The target is an SGNH/GDSL hydrolase family protein from a Clostridiales bacterium.

Target sequence: MIKILFQGDSITDAGRDRQNPRHLGGEASYPLYAAEYVRRAFPDVEFDFLNLGIGGDELWQLEARWQRDCIDLSPDIVSVLIGINDTWHRVDQKREFVPDNEWGNMYACMLGEVKDKTDAKIIIIEEFLLYVPDKETAFRPDVNNKIGVTRAIARRFADAYVPADGLFAAASVKAPPTHWAADGVHPTPDGARLLGKAWAEAAAPIIKELIEKKAK

Starting nanobody, numbered sequentially along the chain: QVQLVESGGGSVQAGGSLRLSCAASGYTDNIAFTAWFRQAPGKGDERVAVINGRGTYTNYADSVKGRFTISQDNAKNTVYLQMNSLKPEDTALYYCASVDKSSSGFRYSNWGQGTQVTVSS

The structures and binding effects described here may be plausible, but all are computed and none has been measured.

## Step 1: N30D and F33I

With the CDR1 mutations N30D and F33I, the design ranks better than the start and becomes the template for further mutations. Binder position 30 has no lasting contact with the target as either residue. The F33 ring rests against target W60 and M106, whereas the smaller I33 only grazes them. Reduced contact does not readily explain the gain, and neither mutation can be credited alone.

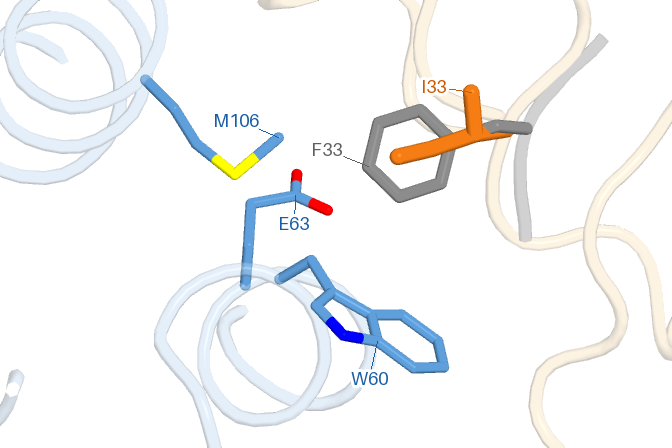
F33I beside target W60, E63 and M106, with the old side chain in gray, the new one in orange and target residues in blue. In every panel, a dashed line is a polar contact in that particular model; the text follows the consensus of the predictions, so the two can differ.

## Step 2: F106K

F106K, in CDR3, comes out far behind in the prediction and is dropped. Binder F106 packs against target W60, and its backbone hydrogen-bonds to target R95. With lysine, the binder cannot be placed reliably. A flexible, charged chain is probably a poor substitute for a flat, nonpolar ring against tryptophan.

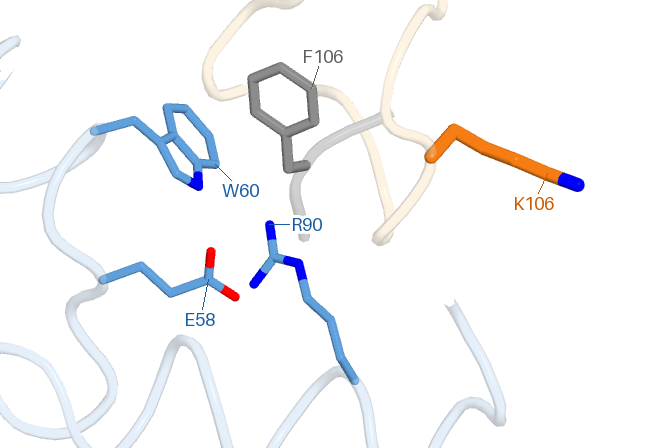
F106K laid onto the template's pose, with target E58, W60 and R90.

## Step 3: K101G

The CDR3 mutation K101G ranks much worse, so the lysine stays. Binder K101 only brushes target W60 and A64, yet the glycine variant has no dependable binding pose. Such light contacts do not account for the loss. Glycine may loosen the loop, or the positive charge may matter near this acidic surface.

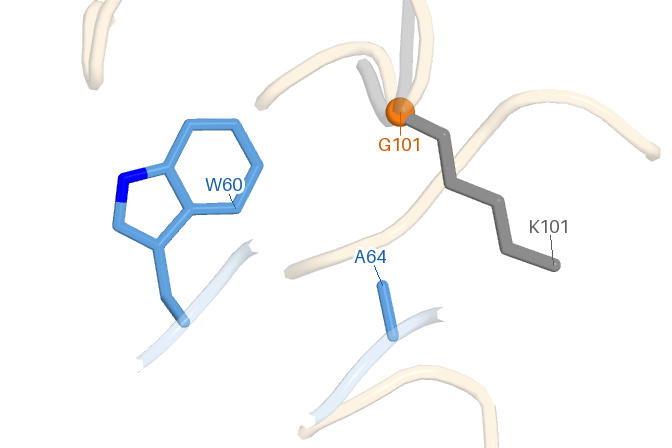
K101G with target W60 and A64.

## Step 4: G105V

The modelled interaction gets stronger with G105V in CDR3, and this variant becomes the template. Binder G105 makes only glancing contact with target W60, while valine supplies a side chain that lies against target Q93. The added packing may help, as may a less flexible backbone next to binder F106.

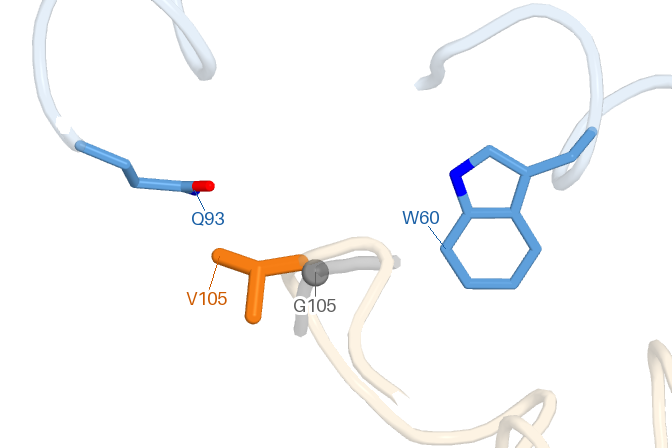
G105V with target W60 and Q93.

## Step 5: Y57N

Y57N, in CDR2, comes out ahead in the prediction and is carried forward. Binder Y57 hydrogen-bonds to the backbone of target E102 and lies across target N105, M106 and C109. Asparagine keeps the packing on M106 and C109 and hydrogen-bonds to N105 instead.

Binder N59 and the backbone of binder T58 also gain hydrogen bonds to target N105, while binder T56 loses one to target E63. The shorter side chain seems to let this stretch of the binder settle into a polar network around N105.

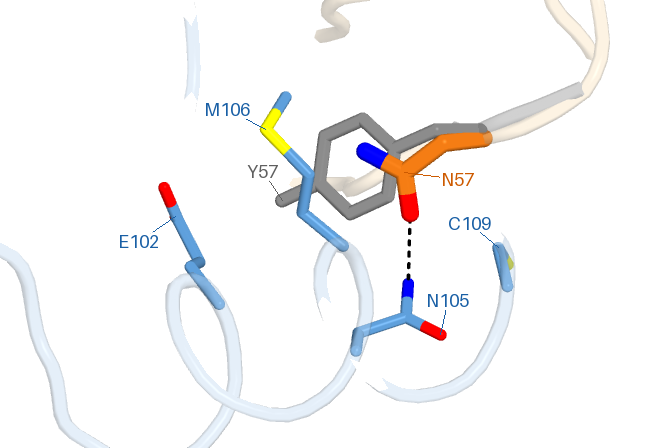
Y57N with target E102, N105, M106 and C109.

## Step 6: V105L

V105L ranks about level with the template, which keeps its valine. In the current template, binder V105 only skims target W60 and Q93. Leucine reaches farther and packs against target H89 and Q93, but the extra contact brings no predicted benefit. This fits the idea that replacing glycine matters more here than the size of the replacement.

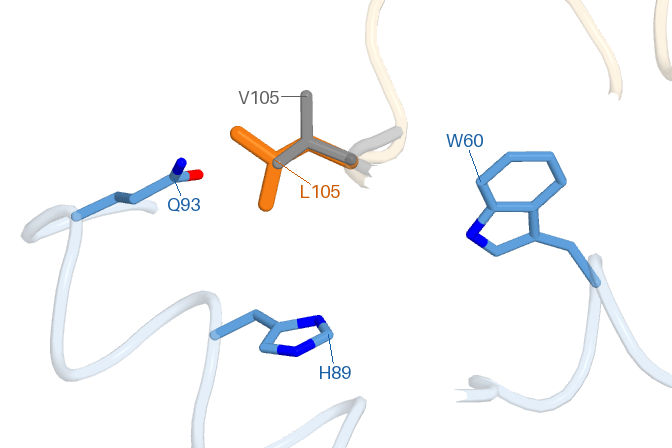
V105L with target W60, H89 and Q93.

## Step 7: I33L and R54F

Combining I33L in CDR1 with R54F in CDR2 makes the modelled interaction far weaker, and neither is kept. Binder I33 has little contact with target W60 and M106. Binder R54, however, forms salt bridges with target E63 and E113 and hydrogen-bonds to the E63 backbone. The variant finds no reliable pose. Phenylalanine can make none of the arginine's polar bonds, which makes it the likelier cause, though the two effects are not separated.

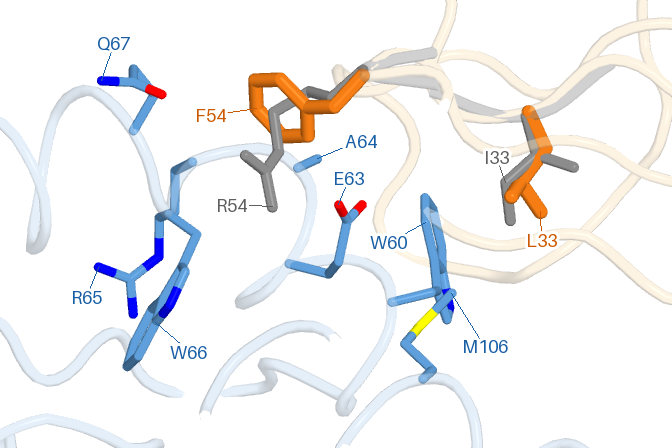
R54F and I33L laid onto the template's pose, with target W60, E63, A64, R65, W66, Q67 and M106.

## Step 8: N52L

With N52L in CDR2, the design ranks far worse and is set aside. Binder N52 both packs against target E63 and hydrogen-bonds to it. Leucine packs on E63 and target M106 but offers the carboxylate no donor. Binder T56 regains its bond to E63, while binder N57 loses contact with M106 and the binder T58 backbone loses its bond to target N105. A nonpolar group here appears both to suit the glutamate poorly and to disturb its neighbours.

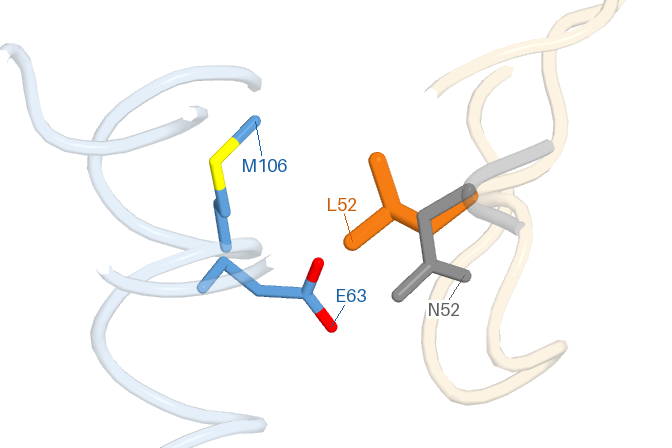
N52L with target E63 and M106.

## Step 9: I33F and N57Y

I33F and N57Y, which restore the starting aromatic residues, come out behind in the prediction, and the template stands. Binder F33 again packs on target W60 and M106. Binder Y57 recovers its broad packing and its bond to the target E102 backbone, in place of the asparagine's bond to target N105. Hydrogen bonds from binder N59 to N105 and from the binder S103 backbone to target Q61 disappear. The result agrees with step 5, but does not isolate the role of position 33.

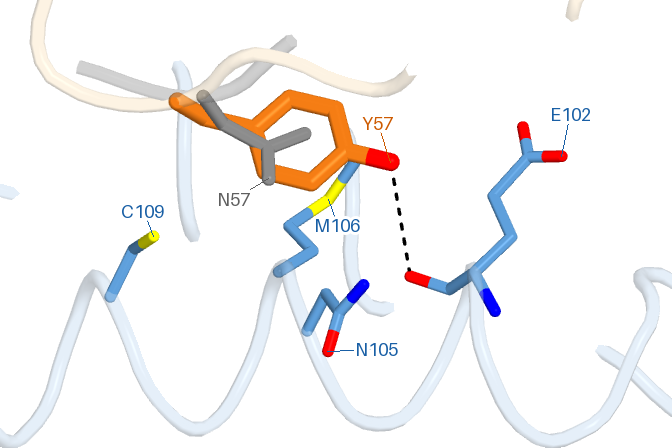
N57Y with target E102, N105, M106 and C109.

## Step 10: T58V

The modelled interaction is essentially unchanged by T58V in CDR2, and threonine is retained. Binder position 58 hydrogen-bonds to target N105 through its backbone, which valine does equally well. The threonine hydroxyl therefore seems dispensable.

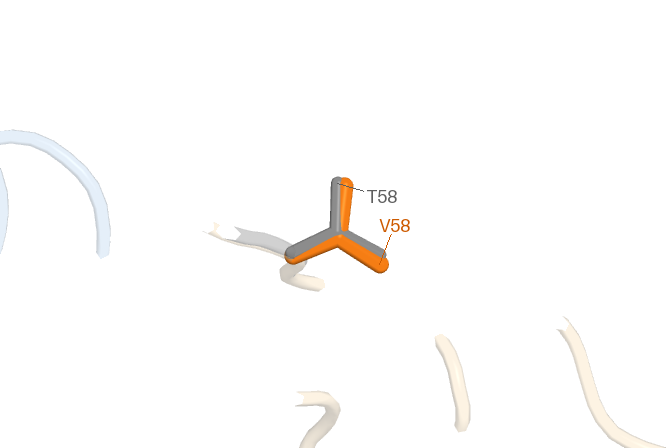
T58V, with no target residue close enough to be drawn.

## Step 11: I33M and N59L

Together, I33M in CDR1 and N59L in CDR2 rank much worse and are discarded. Binder M33 only grazes target M106 and loses the isoleucine's faint contact with target W60. Binder L59 still packs on target E102, but cannot form the asparagine's hydrogen bond to target N105. Binder N57 also loses its packing on M106, and the binder S103 backbone its bond to target Q61. Damage to the N105 network is a plausible cause, although the methionine may contribute.

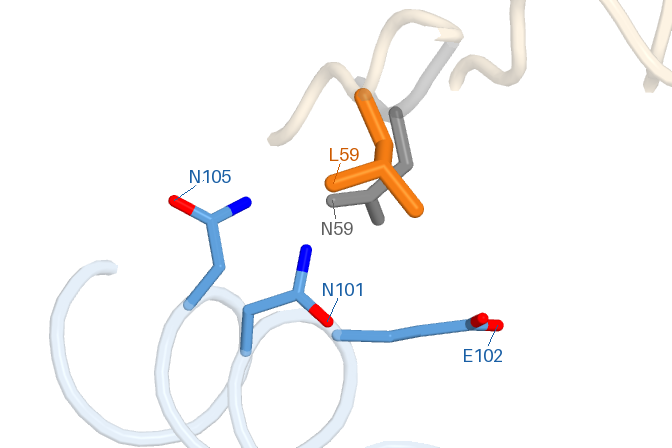
N59L with target N101, E102 and N105.

## Step 12: T58Y and S104A

T58Y in CDR2 and S104A in CDR3 leave the ranking about where it was, and are not adopted. Binder Y58 preserves the backbone bond to target N105, and binder A104, like the serine, lies at the fringe of target Q61 and H89. As in step 10, the side chain at position 58 seems to matter little.

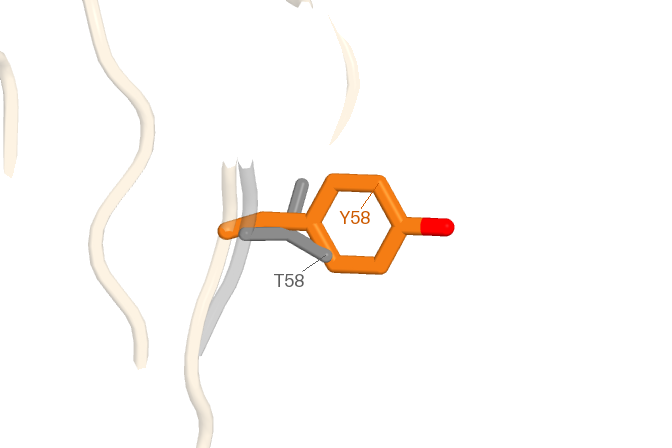
T58Y, with no target residue near enough to be shown.

## Step 13: K101W

The design comes out far behind in the prediction with K101W, so the template is unchanged. Binder K101 now packs against target A64, and tryptophan does too, leaving the loss unexplained by contacts. Both glycine and tryptophan remove the positive charge, so that charge, or the long and slender shape of lysine, may be what counts.

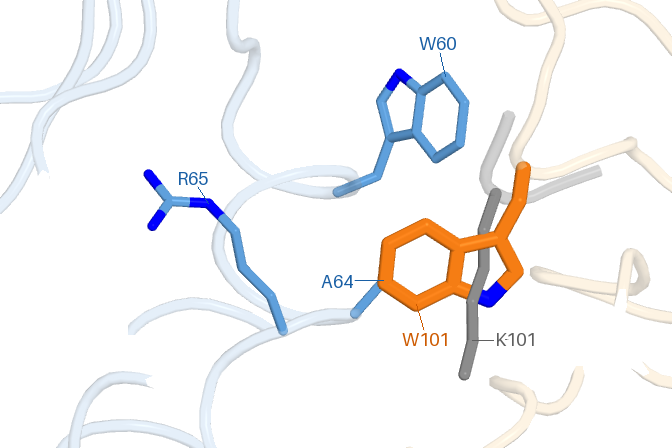
K101W with target W60, A64 and R65.

## Step 14: T56D

T56D in CDR2 weakens the modelled interaction and is not retained. Binder T56 sits in light contact with target E63, C109 and E113. Aspartate puts a negative charge close to both glutamates, and the repulsion probably outweighs the new packing of binder R54 against E113.

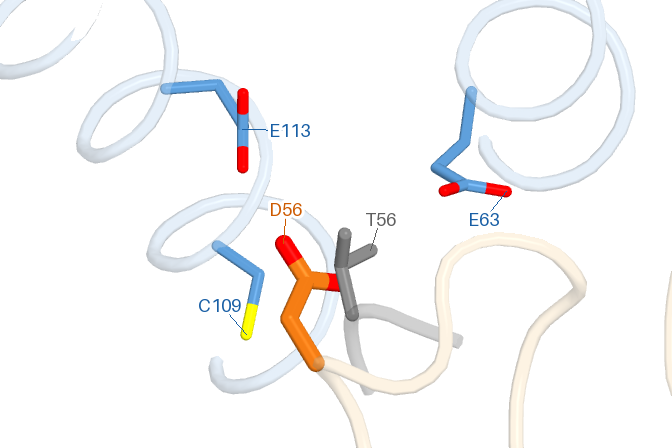
T56D with target E63, C109 and E113.

## Step 15: R54V

R54V ranks far worse than the template, which keeps its arginine. Valine is short and uncharged, so it cannot replace the salt bridges to target E63 and E113 or the bond to the E63 backbone. No convincing pose emerges. Unlike step 7, this step isolates binder position 54 and shows how much the prediction depends on it.

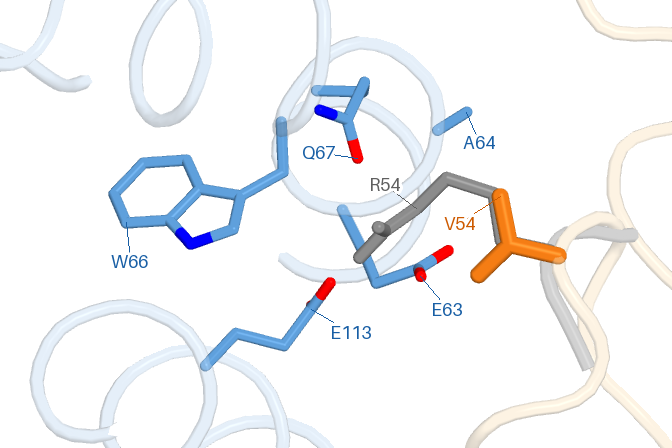
R54V laid onto the template's pose, with target E63, A64, W66, Q67 and E113.

## Step 16: K101R

With K101R, the prediction comes out about even, and lysine remains. Binder R101 keeps the packing on target A64 and adds a hydrogen bond to its backbone, with no clear gain. That arginine is tolerated where glycine and tryptophan are not suggests a preference for a long, positively charged side chain.

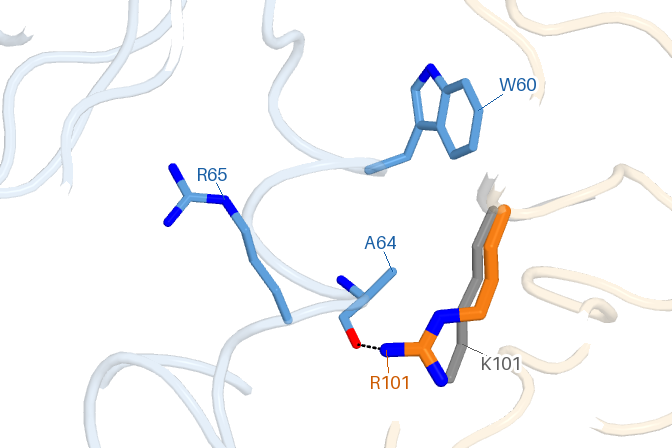
K101R with target W60, A64 and R65.

## Step 17: A32L and R54K

The modelled interaction gets much weaker with A32L in CDR1 and R54K in CDR2, and both are dropped. In the template, binder A32 packs against target W60 and binder R54 bridges target E63 and E113. The variant has no well-defined pose. Leucine may crowd W60, or lysine, despite its charge, may lack the reach and spread of donors that arginine provides. Either or both could be responsible.

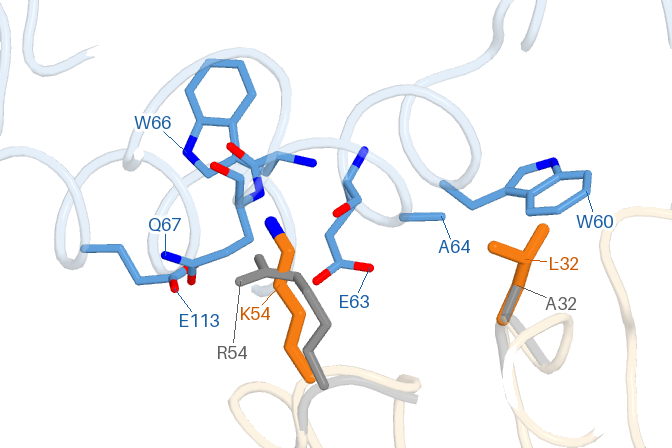
R54K and A32L laid onto the template's pose, with target W60, E63, A64, W66, Q67 and E113.

## The final design

The best design is the template from step 5, carrying N30D, F33I, Y57N and G105V. It ranks far better than the start, and its interface is predicted with confidence.

Final sequence: QVQLVESGGGSVQAGGSLRLSCAASGYTDDIAITAWFRQAPGKGDERVAVINGRGTNTNYADSVKGRFTISQDNAKNTVYLQMNSLKPEDTALYYCASVDKSSSVFRYSNWGQGTQVTVSS

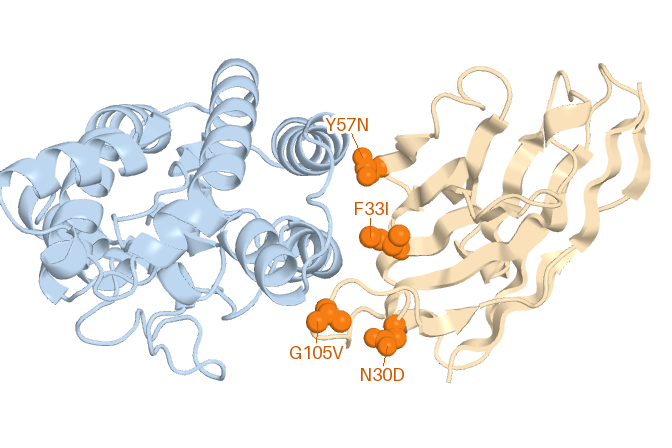
The whole final complex, with the target in pale blue, the binder in pale orange and side chains that differ from the start as orange spheres.

## What the predictions favor

Around target W60, the predictions favor nonpolar packing from binder A32, V99 and the aromatic F106, though V99 is never varied and A32 only in combination. At the acidic patch of target E63 and E113, they favor arginine at binder position 54 and the hydrogen-bonding asparagine at 52. Target N105 is best met by small polar residues, binder N57 and N59, together with the backbone of 58. Nearby, binder framework residue R47 forms a salt bridge with target E102 that no step tests.

In the binder's CDR3, position 101 beside target A64 suits lysine or arginine, and position 105 suits valine or leucine over glycine. Positions 58 and 104 tolerate the substitutions tried.

The predictions argue against nonpolar replacements at binder positions 52 and 54, and probably 59, as well as negative charge at 56, lysine at 106, and glycine or tryptophan at 101. Extra packing alone is a poor guide on this surface, where matching charges and hydrogen-bond partners appears to count for more.